# Substitutions in a minibinder against a TIGR00725 family protein

The target was a bacterial TIGR00725 family protein.

Target sequence: MRPRLPVAAVVGARSASASALVVAESLGTGLVDAGFRLVTGGMGGVMEAASRGARRSPRWTDGAVVGVLPGLSASDANSFVDIVIPTGMNYARNVIVVAMADVVVALGGGSGTLSEIALAWQHGKPIVALDIGEGWSSRLAGEQLDHRRRDVVHRAGCVGDAVELAARLVGTVEGSRGF

Starting binder sequence: RKGLDFDKTLNAMDGAQVRKFLENLLNGFAAAKSEQEFEEAFENAVYEAHQELVREGKLPELKQ

A model of the two together, with the target as the first chain:
């Protein structure tokens, strides 16, 4: 059996600050450079910026960027998604994004991002908060969210640290997870 | 729950309220068995946090 690429989910808001979008693009490039397949919710904002960055990686190949959409129309995906999965599950499609991931990297974000961090925690996924000083990812960085797990949401202060940490955490996690 | 603004509620919580919200949310996610139950778990956790903030005078009651 061929080993599959490790998968990094990038989560963040559809509407994000200009600085968050710059960081998200750099994060997408770094993750693909490190050998990850990228998965997002396939929409705009952080998701689009990370997808765009992934496409700019010298290691990008077709299929490196997966978008799991809330709706049924593949044409709703941002322009940088290689594989579009229209689900029609709305918010609940985030269960698929989290389940697919070997590591979840969160950046900025509002209520949707908070929900995705909680889903990742519930499903035993390692979580990296790329702390840019804004959003729920920053507020939860370093926190043990509850007693279900003894680890924390891992803080990274820059893209390079987030990528390195994501790679390290995947080395400690098997491919199966709950749901 | 008409009028519930998720971001407004979540941004008004202090650290202890965040911990309580997360406990409620994670319990709801653990119990959820369908797409609708996941959405309800999140909405219910936000609603409970809103009601606490109302009792503390930090947010107004929801309007019908």
């Amino acid at each position: 059996m061929r080993p599959r690429l490790p998968v990094a989910a990038v989560v963040g808001a559809r509407s994000a600050s200009a600085s968050a979008l710059v960081v998200a693009e750099s994060l997408g490039t770094g993750l693909v450079d490190a050998g990850f397949r990228l998965v997002t919710g396939g929409m705009g904002g952080v998701m689009e910026a990370a997808s765009r960055g992934a496409r700019r990686s010298p290691r990008w190949t077709d299929g490196a960027v997966v978008g799991v959409l809330p709706g049924l129309s593949a044409s709703d995906a941002n322009s940088f998604v290689d594989i579009v999965i229209p689900t029609g599950m709305n918010y609940a499609r985030n269960v698929i994004v989290v389940a697919m991931a070997d590591v979840v990297v969160a950046l900025g974000g509002g209520s949707g991002t908070l929900s995705e961090i909680a889903l990742a925690w519930q499903h035993g996924k390692p979580i990296v908060a790329l702390d840019i000083g804004e959003g729920w990812s920053s507020r939860l960085a370093g926190e043990q969210l509850d007693h279900r797990r003894r680890d924390v949401v891992h803080r990274a202060g820059c893209v390079g640290d987030a990528v390195e940490l994501a790679a390290r955490l995947v080395g400690t996690v098997e491919g199966s997870r709950g749901f | 729950r008409k009028g519930l603004d998720f971001d407004k509620t979540l941004n008004a919580m202090d650290g202890a309220q965040v911990r309580k919200f997360l406990e409620n949310l994670l319990n709801g996610f653990a119990a959820a068995k369908s797409e609708q139950e996941f959405e309800e778990a999140f909405e219910n956790a936000v609603y409970e946090a809103h009601q606490e903030l109302v009792r503390e005078g930090k947010l107004p009651e929801l309007k019908q």

All structures and binding changes were predicted by computer, and none was measured in the laboratory.

## Around target Trp136 and Ser111

The first step, Val18Met, replaced a valine in binder helix 2 that rested against target Trp136. The variant was predicted to bind more weakly than the starting design, which was retained. No reliable binding pose emerged, possibly because methionine's long, flexible chain fitted beside the tryptophan less well than a compact, branched one.

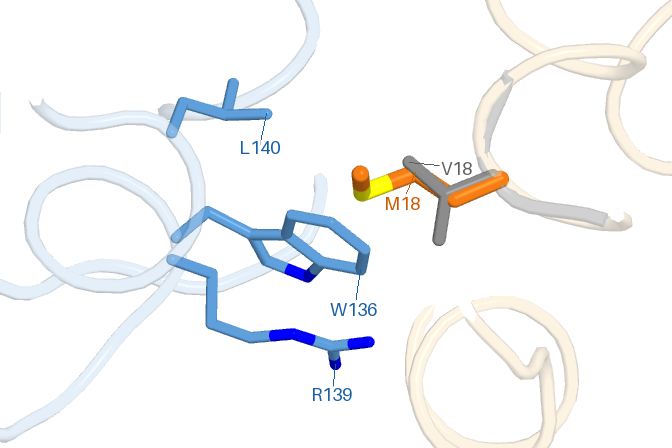
Val18Met is shown with target Trp136, Arg139 and Leu140, with the old side chain gray, the new one orange and target residues blue. Each close-up shows one of several predicted models, with close polar atoms joined by dashes; only those that persist from model to model count as bonds in the text.

Phe42Asp, in binder helix 3, replaced a ring lying against target Ser111 and Ser115. The prediction was weakened binding relative to the starting design. The binder could not be placed with confidence. Aspartate probably covered less of this surface while bringing a charge that is costly to bury.

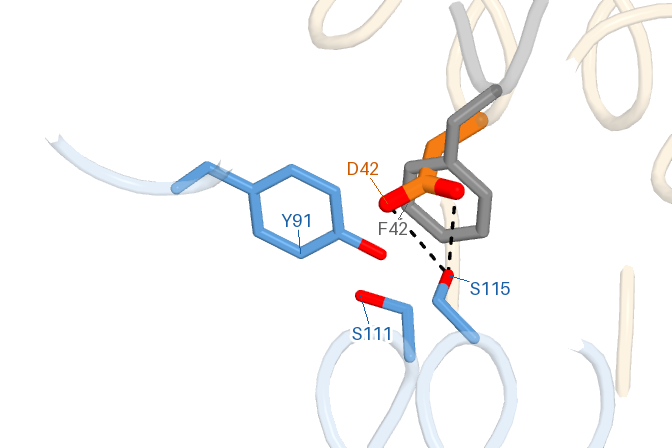
Phe42Asp is shown with target Tyr91, Ser111 and Ser115.

Asp7Arg changed an aspartate in binder helix 1 that hydrogen-bonded to both the backbone and side chain of target Ser111. In predicted binding, the variant underperformed the starting design. Its pose was uncertain, plausibly because the longer, positive arginine side chain cannot accept hydrogen bonds as a carboxylate does.

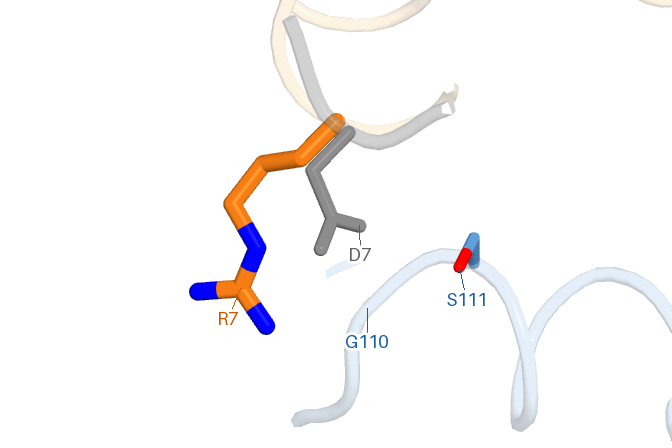
Asp7Arg is shown laid onto the earlier design's pose, with target Gly110 and Ser111.

## Along binder helices 2 and 3

Leu26His altered a leucine in binder helix 2 that contacted target Ala118, Trp121 and Asp146, and whose backbone hydrogen-bonded to target Arg148. Relative to the starting design, predicted binding deteriorated. No dependable complex was obtained. A flat, polar imidazole was probably a poor substitute for leucine beside the nonpolar alanine and tryptophan.

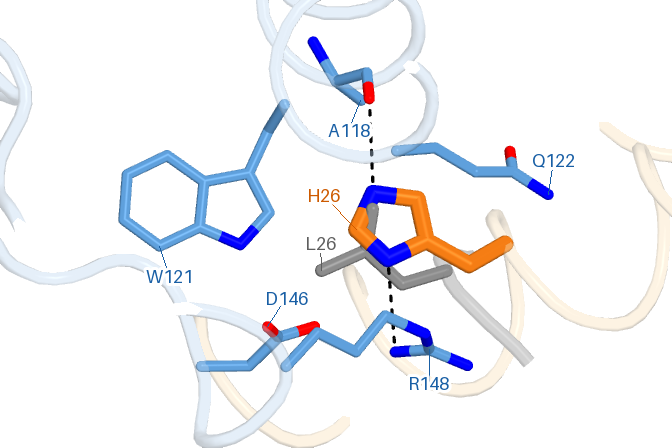
Leu26His is shown with target Ala118, Trp121, Gln122, Asp146 and Arg148.

Phe42Ser returned to the binder ring covering target Ser111 and Ser115. This variant was expected to bind more weakly than the starting design, and its placement was unresolved. Because serine is neutral, the result suggested that losing the ring mattered even when no charge was introduced.

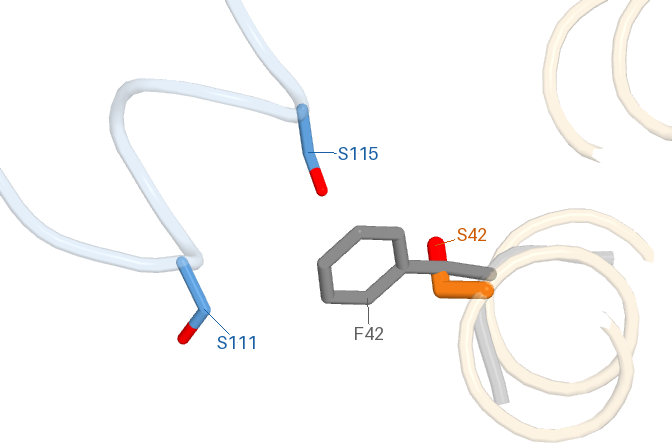
Phe42Ser is shown with target Ser111 and Ser115.

Arg19Val, in binder helix 2, replaced an arginine that formed a salt bridge with target Glu143 and a hydrogen bond to the backbone of target Gln144. Binding was computed to weaken relative to the starting design. There was no trustworthy pose to inspect, but a short, nonpolar valine side chain can make neither interaction, which likely explained the decline.

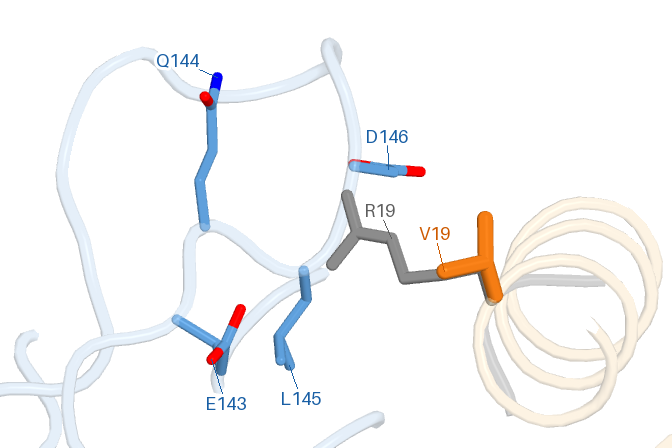
Arg19Val is shown with target Glu143, Gln144, Leu145 and Asp146.

Phe29Tyr added a hydroxyl to a ring in binder helix 2 that touched target Ala118, Leu119 and Gln122. The variant far outperformed the starting design in predicted binding and became the best design so far. Tyr29 stayed against target Ala118 and Leu119 and hydrogen-bonded to target Ser115, while binder Phe6 gained contact with target Ser111. The hydroxyl may have helped seat the binder by reaching a polar partner while the ring kept its nonpolar packing.

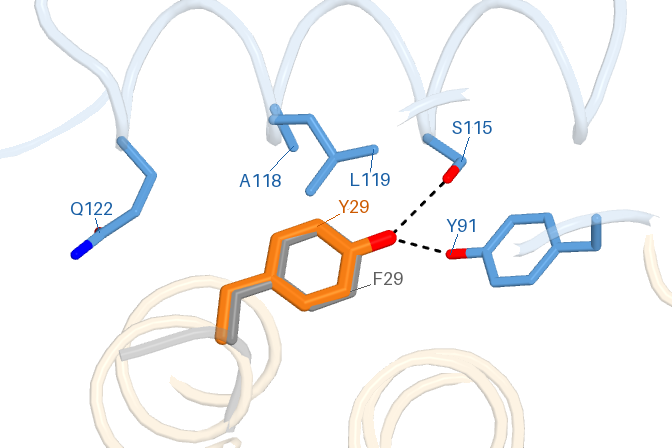
Phe29Tyr is shown with target Tyr91, Ser115, Ala118, Leu119 and Gln122.

## Beside target Trp136 and Tyr91

With Tyr29 carried forward, Met13Phe changed a binder loop residue that lay against target Trp136 and hydrogen-bonded through its backbone to target Arg139. Relative to the best design so far, predicted binding deteriorated sharply. Phe13 still touched the tryptophan, but the hydrogen bond was gone. The rigid ring may have displaced a loop that accommodated flexible methionine, although the contacts did not fully explain so large a loss.

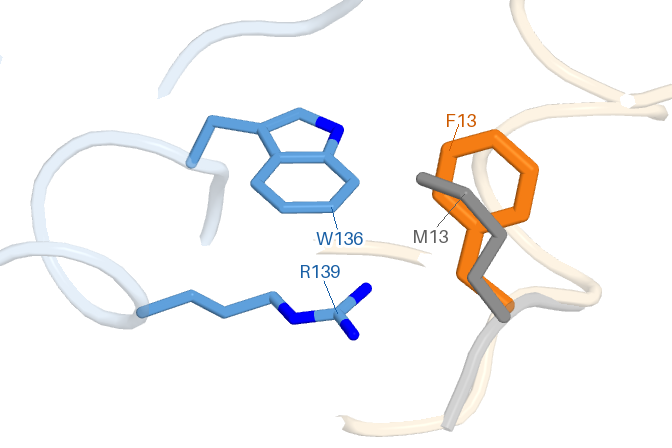
Met13Phe is shown with target Trp136 and Arg139.

Val18Leu enlarged the binder valine adjoining target Trp136. The variant was predicted to bind about as well as the best design so far and was not kept. Leu18 preserved the tryptophan contact, and binder Tyr29 gained one with target Gln122. Either branched aliphatic side chain apparently suited this site.

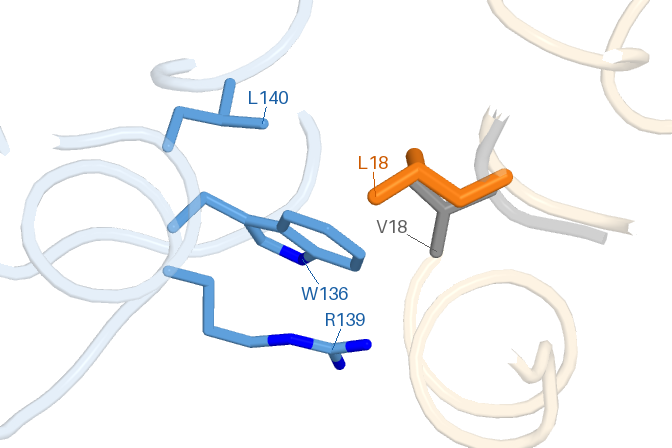
Val18Leu is shown with target Trp136, Arg139 and Leu140.

Glu39Leu replaced a glutamate in binder helix 3 that leaned on target Tyr91. The prediction was essentially unchanged binding, so glutamate stayed. Leu39 touched both Tyr91 and Ala92 of the target, but the added nonpolar contact seemed to contribute little.

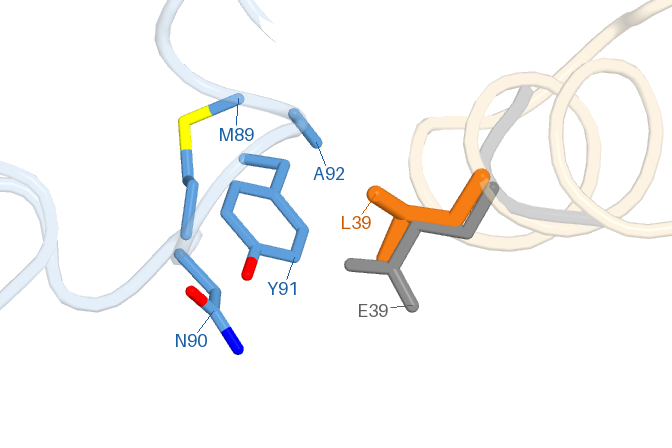
Glu39Leu is shown with target Met89, Asn90, Tyr91 and Ala92.

Glu39Ala shortened the same binder side chain beside target Tyr91 to a methyl group. Modelled binding paralleled that of the best design so far, which was retained. Ala39 made no consistent contact with the target. Since neither adding nor removing contact had much effect, this position was probably peripheral.

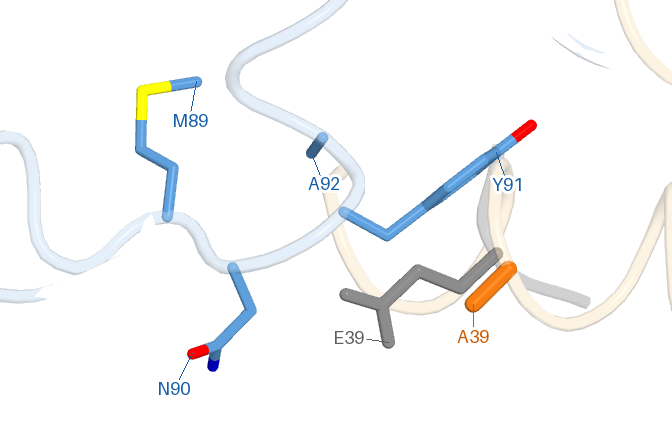
Glu39Ala is shown with target Met89, Asn90, Tyr91 and Ala92.

## The target surface from Ser111 to His123

Phe21Leu exchanged a ring in binder helix 2 that sat against target Leu114. Predicted binding declined relative to the best design so far. Leu21 only grazed that leucine, and binder Met13 lost its backbone hydrogen bond to target Arg139. The smaller side chain probably lacked the reach to fill this hydrophobic site.

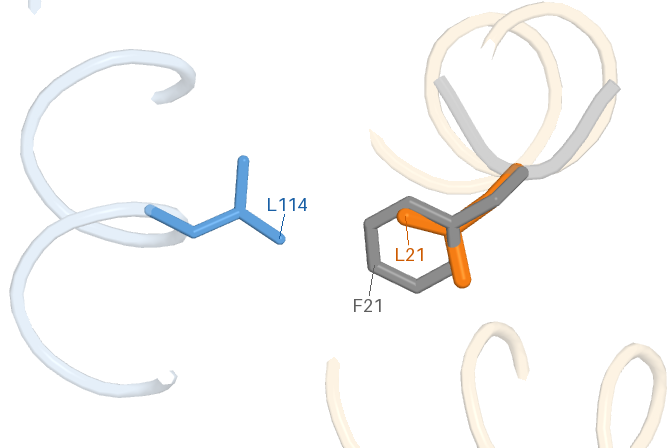
Phe21Leu is shown with target Leu114.

Ala30Glu, also in binder helix 2, replaced an alanine in marginal contact with target Gln122 and Arg148. The variant was expected to bind about the same as the best design so far and was not adopted. Glu30 formed a salt bridge with target Arg148, whose benefit may have been offset by the cost of desolvating and ordering the charged side chains.

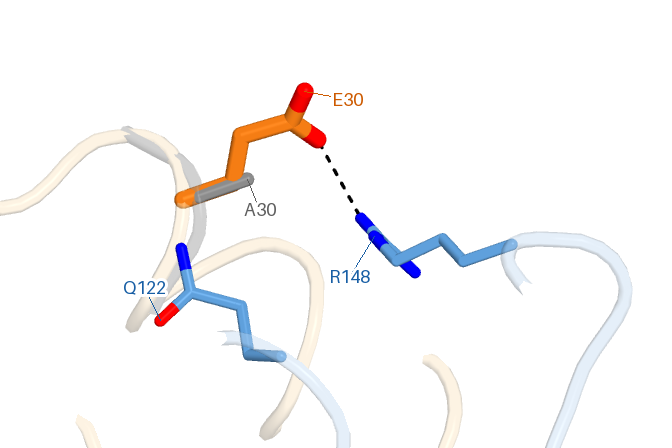
Ala30Glu is shown with target Gln122 and Arg148.

Phe42Ile put an aliphatic side chain in place of the binder ring over target Ser111 and Ser115. Computed binding was greatly weakened relative to the best design so far, and no credible pose was found. Together with the aspartate and serine variants, this suggested that the site favored the broad, flat shape of phenylalanine, and that hydrophobicity alone was insufficient.

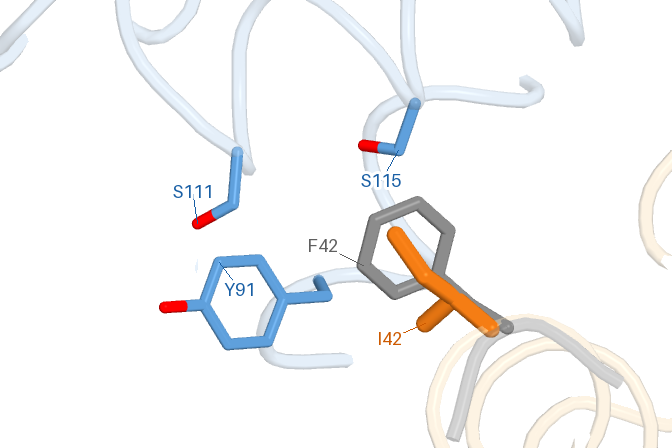
Phe42Ile is shown with target Tyr91, Ser111 and Ser115.

Phe38Tyr added a hydroxyl to a ring in binder helix 3 that contacted target Val95 and Leu119. In predicted binding, the variant outperformed the best design so far and replaced it. Tyr38 kept these contacts and reached target His123, while binder Leu26 gained contact with target Leu145 and binder Tyr29 with target Gln122. Tyrosine likely suited a site where nonpolar residues flank the ring and a polar histidine lies within reach of the hydroxyl.

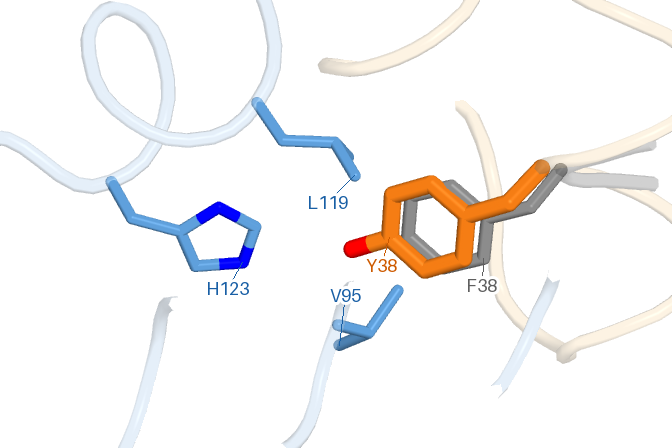
Phe38Tyr is shown with target Val95, Leu119 and His123.

In the design carrying both tyrosines, Leu26Thr changed the binder leucine nestled among target Ala118, Trp121, Leu145 and Asp146. Predicted binding deteriorated greatly relative to the best design so far, and the binder's position became uncertain. Threonine is shorter, more polar and less favorable in a helix. As with histidine, the loss of a well-fitting nonpolar side chain was the likely cause.

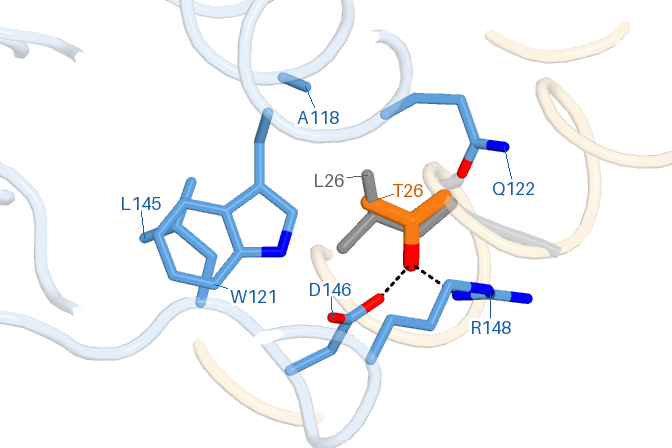
Leu26Thr is shown with target Ala118, Trp121, Gln122, Leu145, Asp146 and Arg148.

## Near target Arg139 and Met89

Asn11Asp introduced a negative charge in binder helix 1, where asparagine had brushed target Trp136 and Arg139. The variant was predicted to bind more weakly than the best design so far. Asp11 made the same faint contacts, with no salt bridge to the arginine, so the contacts did not explain the decline.

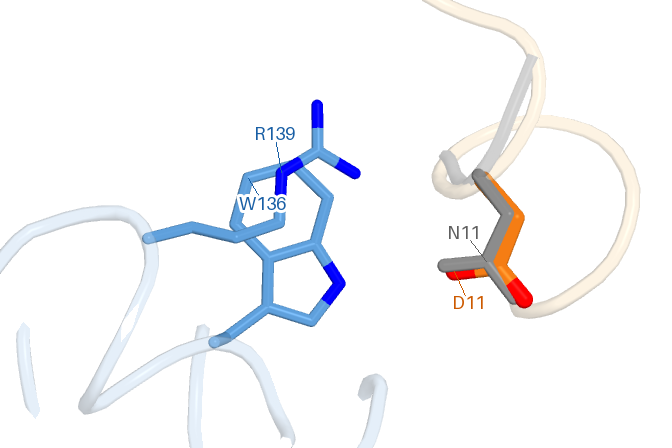
Asn11Asp is shown with target Trp136 and Arg139.

Glu35Phe replaced a glutamate in binder helix 3 that rested on target Met89 and Ala92. The prediction was improved binding relative to the best design so far, and the substitution was kept. Phe35 lay against target Met89, Val95 and Ile96, a hydrophobic patch that probably suited a ring better than a carboxylate. The gain came although binder Met13 lost its backbone hydrogen bond to target Arg139, suggesting that this bond was dispensable.

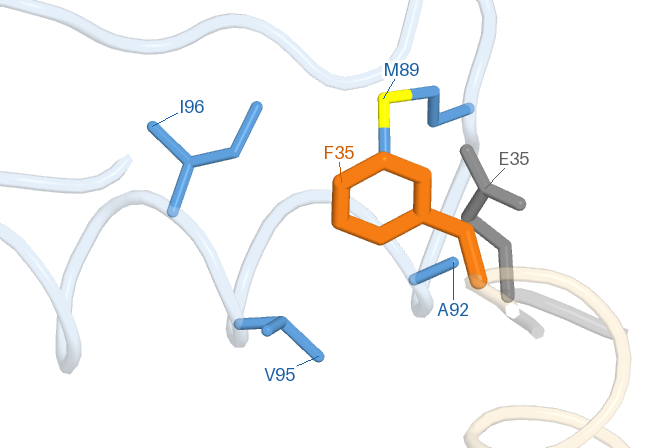
Glu35Phe is shown with target Met89, Ala92, Val95 and Ile96.

## The interface as a whole

The best design overall combined Phe29Tyr, Phe38Tyr and Glu35Phe. Its interface was modelled with confidence, and its predicted binding was far better than that of the starting design.

Final binder sequence: RKGLDFDKTLNAMDGAQVRKFLENLLNGYAAAKSFQEYEEAFENAVYEAHQELVREGKLPELKQ

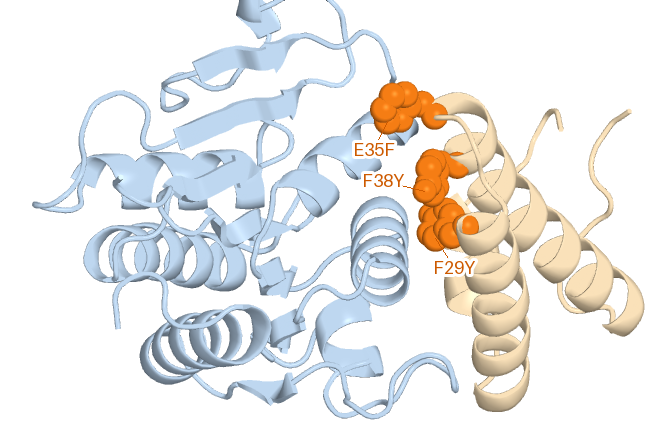
The final complex is shown with the target pale blue, the binder pale orange and the side chains that differ from the start as orange spheres.

The predictions favored a binder with aromatic and aliphatic side chains along the target's helical surface from Ser111 to His123. Binder positions 21 and 42 did best with phenylalanine and position 26 with leucine. Tyrosine was preferred at binder positions 29 and 38, where nonpolar surface adjoined polar groups. In the final model, Tyr38 hydrogen-bonded to target His123, whereas the bond from Tyr29 to target Ser115 was no longer seen, leaving its importance uncertain.

Around this core, the predictions favored binder Phe35 on the hydrophobic patch at target Met89, Val95 and Ile96, and binder Met13 with valine or leucine at position 18 against target Trp136. They also favored keeping the binder's polar anchors, Asp7 at target Ser111 and Arg19 at target Glu143. Binder positions 30 and 39 tolerated the substitutions tried without benefiting from them.

The binder changes that the predictions disfavored were removing the ring at 21 or 42, placing a polar residue at 26, reversing the charge at 7 and removing the charge at 19. Aspartate at 11, phenylalanine at 13 and methionine at 18 were also predicted to weaken binding.